Nanobody variants against a bacterial lipoyl-binding domain-containing protein

A strand glutamate, flanked by a tyrosine and a pair of prolines, marks the site studied here on a bacterial lipoyl-binding domain-containing protein. All structures and binding outcomes below were computed, and none was measured.

Target sequence: MAAPSDRRYTRTHVWARRGDNGDVQVGLTHVPGTYLGEAVYVELPPLDAEVAIGEPVGLIESSSAVCEVVAPVSGIIVEINPAAEHSPETITADPYGEGWLLMVRPAAPAELDSLLTCEEYERLAG

Starting nanobody: EVQLVESGGGLVQPGGSLRLSCAASGRTSTTSKYGWFRQAPGKGRELVASIYTDSGDTYYPDSVEGRFTISRDNAKRMVYLQMNSLRAEDTAVYYCAATAYERGTLKGMYWGQGTQVTVSS

This is the structural model for those sequences.
């Protein structure tokens, strides 16, 4: 599965995509699914929480492994995908689409531009 | 930092009721959410109820909604799960969990030892 070109990436397998209103949509790449398999539980921060780039903000658990979600940008959590709680398997089944995790209102919009492009991420991920 | 001890499990007939208790101790002031999970043999751990400490908002999956109720008593540092209309498929080990956040940083997720619930005719 190829990493989409419309978003930026971290070394911790998180993608971040700027939406029309400037808020940043966040999810996992396809890589965590290769070792998690089917996700069975997702823990995410509460609405209105302040997150800082590089800090752990959640976790994804399967029967065999755990993946931390590390914030790709700093800001305020403005939305949580309800599928994370109700249908956690979606996180690994459609990571770039319906499996998104968070919307962040960025405190420092330039942080997104410092993240990896899809080409850089694919060279890293292999 | 948070210790959780479940109690109240046991054997019950289909259609019966059971109330689980979870005593929380230690550093509970940063706990943002309590949850009850269950795990049947050979299956993954499944969330069955959660409650946010600030808002009191609750969540239940479809499999238990209308039958299970989570509640808490802040003064006693207790979390409860009332289970009604029990079915054979509710048989599992039930775990209490607590999630701690400081702002949006995940500080930890803490689990109890589990209590067995068996629904059998």
């Amino acid at each position: 599965m190829a990493a989409p070109s419309d978003r930026r990436y971290t070394r911790t397998h998180v993608w971040a995509r700027r939406g029309d209103n400037g808020d940043v949509q966040v999810g996992l790449t396809h890589v965590p699914g290769t070792y998690l398999g089917e996700a069975v539980y997702v823990e995410l921060p509460p609405l209105d929480a302040e997150v800082a780039i590089g800090e752990p903000v959640g976790l994804i658990e399967s029967s065999s492994a755990v993946c931390e979600v590390v914030a790709p940008v700093s800001g305020i959590i403005v939305e949580i995908n309800p599928a994370a709680e109700h249908s956690p398997e979606t996180i690994t089944a459609d990571p770039y689409g319906e499996g998104w995790l968070l919307m962040v209102r960025p405190a420092a919009p330039a942080e997104l531009d410092s993240l990896l492009t899809c080409e850089e991420y694919e060279r890293l991920a292999g | 930092e948070v210790q959780l001890v479940e109690s109240g499990g046991g054997l019950v007939q289909p259609g019966g009721s059971l109330r689980l208790s979870c005593a929380a101790s230690g550093r509970t002031s940063t706990t943002s959410k309590y949850g009850w999970f269950r795990q049947a043999p050979g299956k993954g751990r499944e969330l069955v109820a959660s409650i946010y400490t600030d808002s009191g908002d609750t969540y239940y999956p479809d499999s238990v909604e209308g039958r299970f109720t989570i509640s808490r008593d802040n003064a006693k540092r207790m979390v409860y799960l009332q289970m009604n209309s029990l079915r054979a498929e509710d048989t599992a080990v039930y775990y209490c969990a607590a999630t701690a956040y400081e702002r949006g940083t995940l500080k930890g997720m803490y689990w109890g030892q589990g209590t067995q619930v068996t629904v059998s005719s």

Positions are numbered sequentially along each chain, without an antibody scheme. In the starting model, the binder's CDR1 met that glutamate, target E43, and its framework F37 rested on target Y41. CDR2 reached the helical target residues E85 and H86, while CDR3 spread across Y41, E43, P45, E50 and P56 to L59. Each variant was made from the current lead, initially this design, and compared with it.

The first edit was R to N at position 103 in CDR3, where arginine lay against target E50 and formed a salt bridge. Predicted binding was essentially unchanged, and the starting design remained the lead. Asparagine kept the contact and hydrogen-bonded to the E50 backbone, while binder L47 gained target Y41 and binder Y101 gained target E43. These contacts may have offset the lost charge pair.

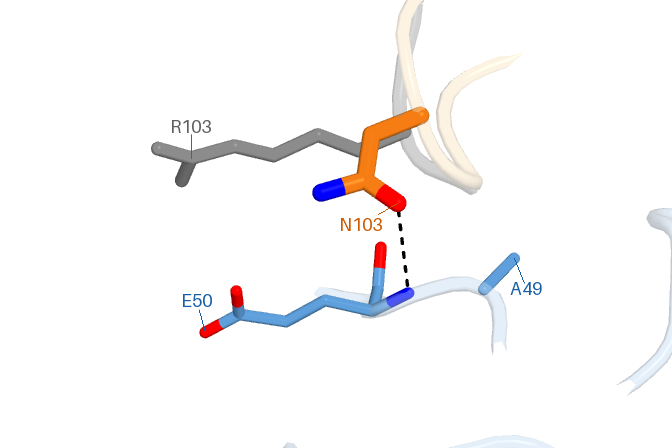
R to N at position 103 near target A49 and E50, with the old side chain gray, the new one orange and target residues blue. The close-ups each come from a single predicted structure, whose polar contacts are dashed; the description keeps to bonds found in a majority of the models.

Next came T to V at position 99, a CDR3 threonine resting on target E43. The calculation favored this variant, which became the current lead. Valine kept that contact, and framework L47 now touched target Y41. Replacing a hydroxyl with a methyl preserves shape and may have made burial easier.

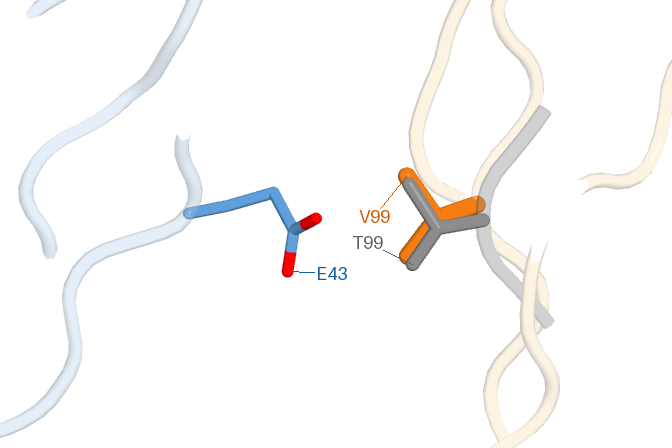
T to V at position 99 beside target E43.

Y to R at position 101 replaced a CDR3 tyrosine that contacted target P45 and V57 and hydrogen-bonded to the V57 backbone. The edit was predicted to strengthen binding and was carried forward. Arginine retained P45 and the V57 bond, adding a salt bridge to E43 and a hydrogen bond to the L44 backbone. Its positive, donor-rich tip probably suited this cluster of oxygen atoms.

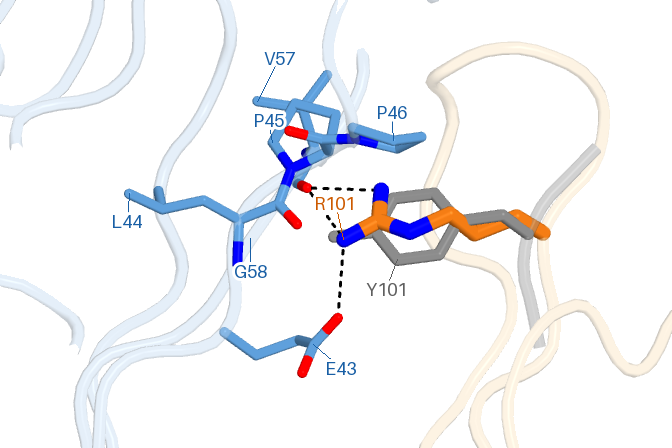
Y to R at position 101 among target E43, L44, P45 and V57.

One variant combined Y to S at position 59 with T to M at position 105. The CDR2 tyrosine had lain on target E85 and H86, and the CDR3 threonine on target E55. The pair was strongly disfavored by the calculation and was dropped. No reliable binding orientation emerged; either the lost ring or the longer methionine could have been responsible.

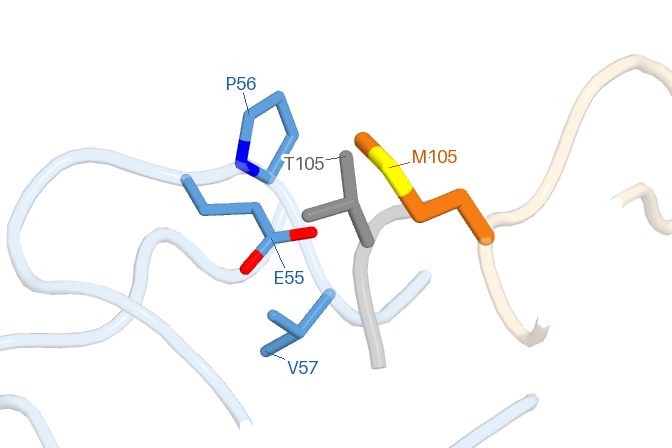
T to M at position 105 near target E55, P56 and V57.

R to V at position 103 again replaced the arginine paired with target E50. Predicted binding weakened sharply, and the lead stood. The complex could not be modelled with confidence. Unlike asparagine, valine has no side-chain hydrogen-bonding group, which may have mattered here.

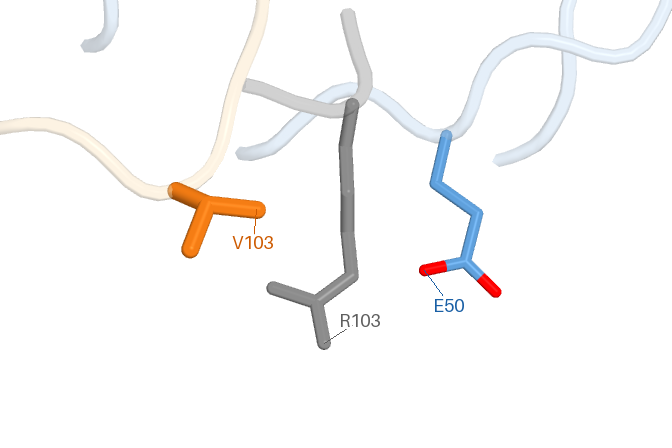
R to V at position 103 beside target E50, with the variant laid onto the earlier design's pose.

R to I at position 103 put a larger hydrophobic residue in place of the same E50 partner. This too was strongly disfavored by the calculation, leaving no dependable pose. Together with valine, it suggested that branched, nonpolar side chains fit this acidic spot poorly, although asparagine had been tested in an earlier lead.

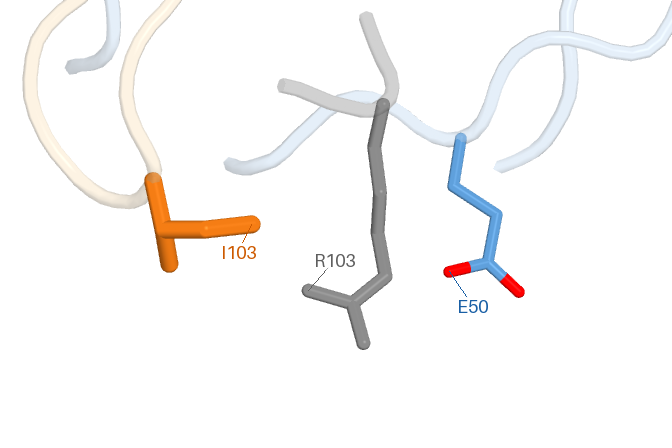
R to I at position 103 beside target E50, with the variant overlaid on the earlier design's pose.

Y to H at position 52, a CDR2 contact with target P46, was paired with R to Y at position 101, whose arginine engaged target E43, L44, P45 and V57. The combination was predicted to weaken binding and was not kept. Histidine made no stable contact. Tyrosine touched all four of arginine's partners but lacked the salt bridge and L44 hydrogen bond. That fitted the earlier preference for arginine, though histidine may also have contributed.

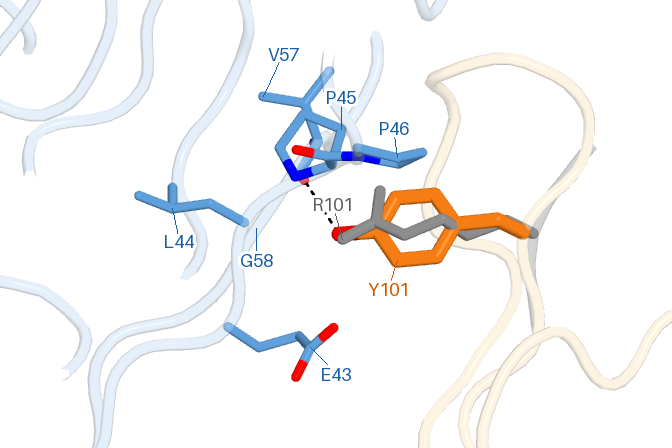
R to Y at position 101 among target E43, L44, P45 and V57.

G to Q at position 104 altered a CDR3 glycine whose backbone hydrogen-bonded to that of target E50. The calculation strongly disfavored it, and the binder's placement became uncertain. A side chain may have crowded this close approach or restricted a loop conformation available to glycine.

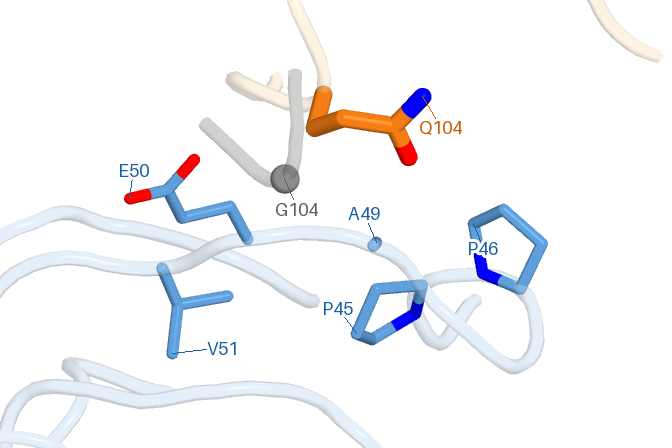
G to Q at position 104 near target A49, E50 and V51.

In CDR1, K to N at position 33 replaced the lysine salt-bridged to target E43. A large predicted weakening followed, and the lead was retained. No trustworthy pose was found, plausibly because asparagine is both shorter and uncharged.

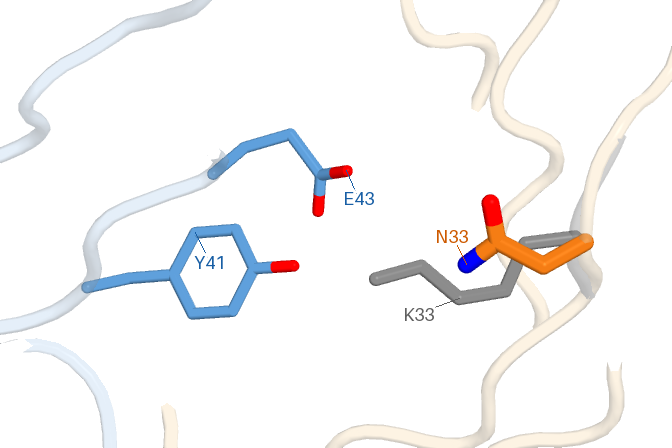
K to N at position 33 near target Y41 and E43, with the variant placed on the earlier design's pose.

M to Y at position 109 changed a CDR3 methionine nestled against target Y41 and L59. The variant was predicted to weaken binding greatly and was set aside. It had no dependable pose; a rigid ring may not have fitted where flexible methionine did.

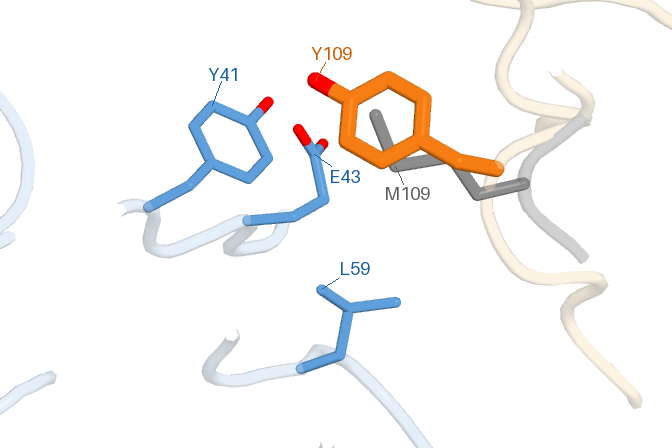
M to Y at position 109 near target Y41, E43 and L59, with the variant laid onto the earlier design's pose.

R to K at position 103, the partner of target E50, came with L to Y at position 106. That CDR3 leucine covered target V57, G58 and L59 and shared a backbone hydrogen bond with P56. The calculation strongly disfavored the pair, and the lead held. Lysine only grazed E50. Tyrosine kept P56, V57 and L59 but exchanged G58 for E43, and binder T105 lost target E55. The loop may have shifted, but neither edit could be singled out.

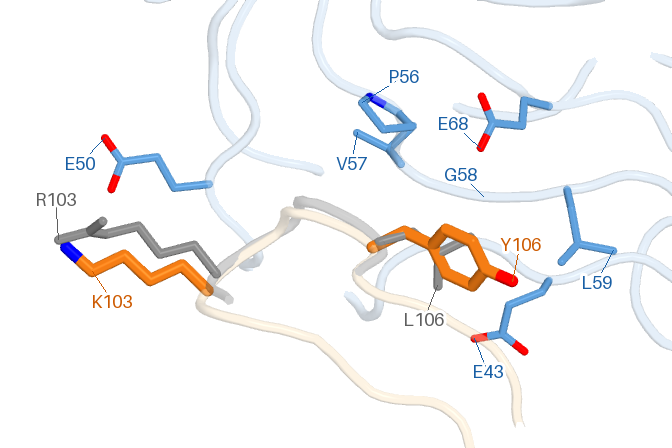
L to Y at position 106 and R to K at position 103, with target E43, E50 and P56 to L59.

R to K at position 101 kept the charge of the arginine that linked target E43 with the L44 and V57 backbones and rested on P45. Predicted binding weakened markedly, so arginine stayed. No pose could be assigned with confidence. Since tyrosine had supported one, a broad, flat group may matter here as well as charge.

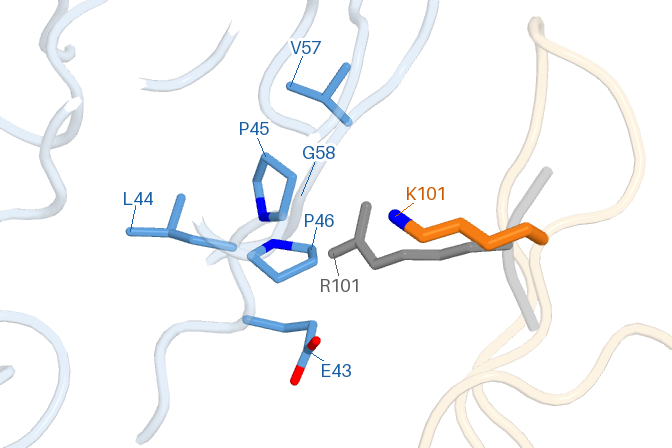
R to K at position 101 among target E43, L44, P45 and V57, with the variant overlaid on the earlier design's pose.

Another variant joined Y to R at position 52, where tyrosine rested on target P46, with A to E at position 100, a CDR3 alanine without a stable target contact. It was favored by the calculation and became the current lead. Arginine only brushed P46, and glutamate found no lasting partner on the target. These contacts did not explain the gain, and neither edit was tested alone.

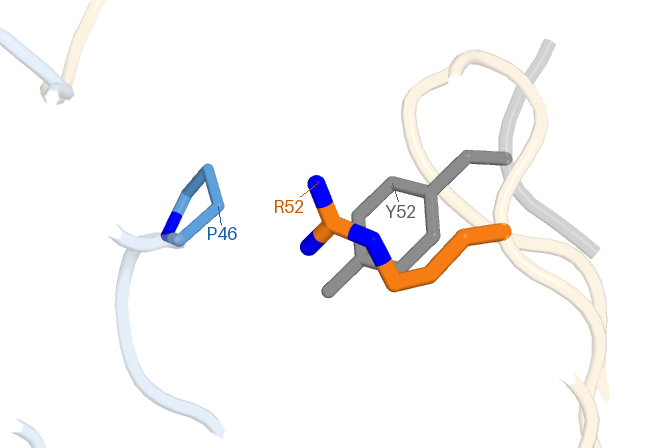
Y to R at position 52 beside target P46.

M to D at position 109 replaced the methionine that, in this lead, lay on target Y41. The edit was predicted to weaken binding severely and was discarded. The pose was unreliable, probably because a short, negative side chain suited neither the aromatic contact nor the acidic surroundings.

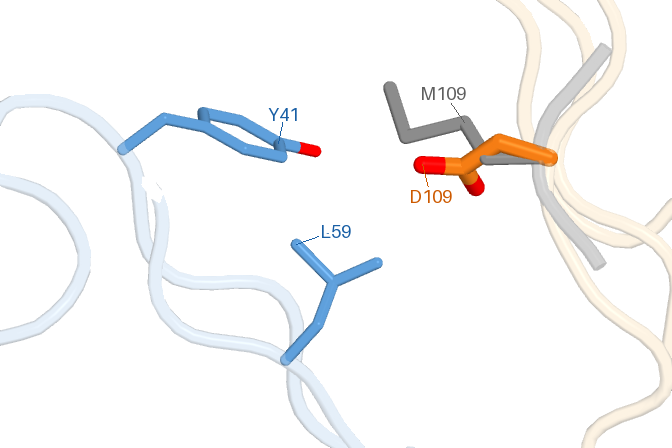
M to D at position 109 near target Y41 and L59, with the variant placed on the earlier design's pose.

Y to N at position 59 was combined with L to M at position 106. The tyrosine contacted target E85 and H86 and hydrogen-bonded to the E85 backbone; the leucine engaged target P56 to L59. This variant was disfavored by the calculation and not adopted. Methionine kept leucine's contacts and added E43, whereas asparagine had no persistent partner. Losing the helix contact was a plausible cause, though the edits were not separated.

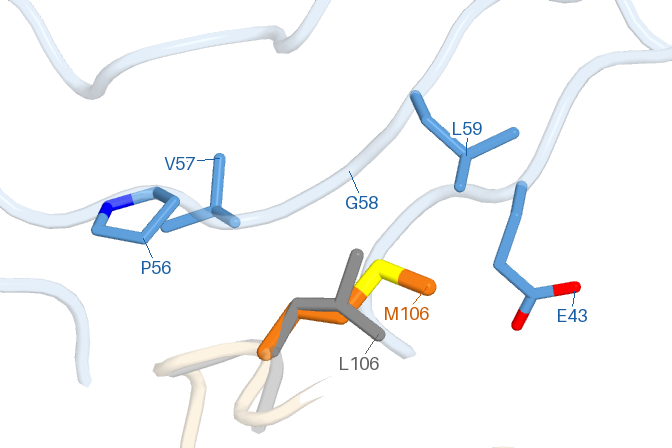
L to M at position 106 near target E43 and P56 to L59.

L to I at position 106 substituted an isomer for the leucine on target P56 to L59. It was predicted to weaken binding, and leucine was kept. The contacts were unchanged and offered no explanation, although branching nearer the backbone might have impaired the fit.

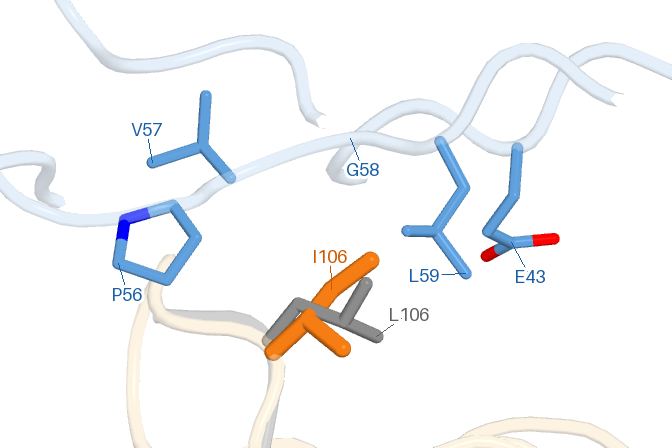
L to I at position 106 beside target P56, V57, G58 and L59.

K to I at position 33 placed a hydrophobic residue where lysine paired with target E43. The calculation strongly disfavored it and yielded no convincing pose, so the lead was unchanged. As with asparagine, loss of the salt bridge was the likely reason.

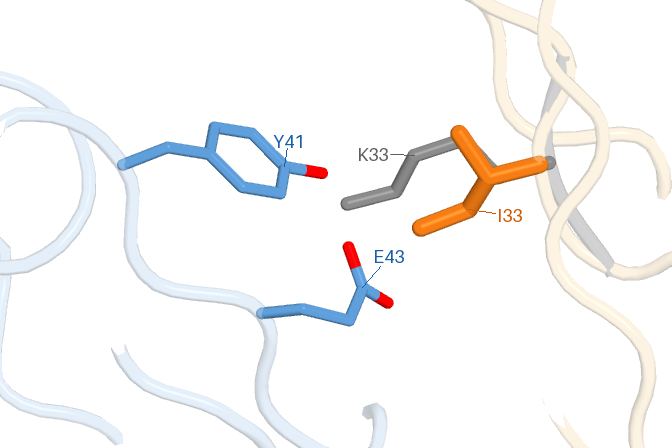
K to I at position 33 near target Y41 and E43, with the variant laid onto the earlier design's pose.

The best design overall carried Y to R at position 52, T to V at position 99, A to E at position 100 and Y to R at position 101. It was strongly favored over the start by the calculation, and its interface was modelled with confidence.

Final nanobody: EVQLVESGGGLVQPGGSLRLSCAASGRTSTTSKYGWFRQAPGKGRELVASIRTDSGDTYYPDSVEGRFTISRDNAKRMVYLQMNSLRAEDTAVYYCAAVERERGTLKGMYWGQGTQVTVSS

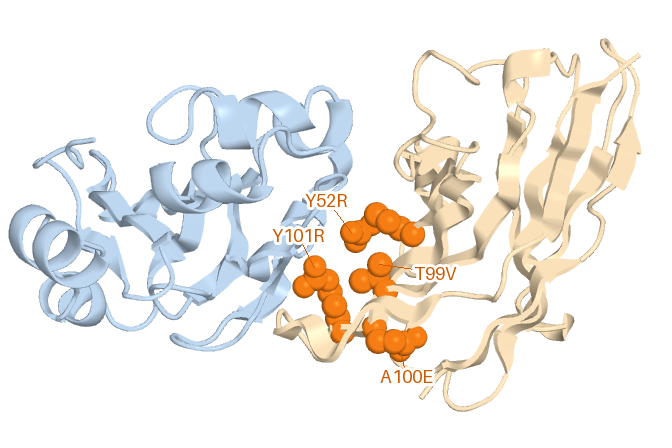
The final complex, with the target pale blue, the binder pale orange and side chains that differ from the start as orange spheres.

The predictions favored a binder that surrounds target E43 with K33, V99 and R101, the arginine also bonding to the target's L44 and V57 backbones. At target E50, they favored glycine at binder position 104 and a polar side chain at 103, either arginine or, in the starting design, asparagine. Binder L106 suited target V57 to L59, and M109 joined F37 and L47 on target Y41. Binder Y59 covered target E85 and H86, although it was only changed in paired edits, as were the retained R52 and E100. By the same predictions, the substitutions to avoid were neutral residues at 33, lysine at 101, valine or isoleucine at 103, glutamine at 104, isoleucine at 106, and tyrosine or aspartate at 109.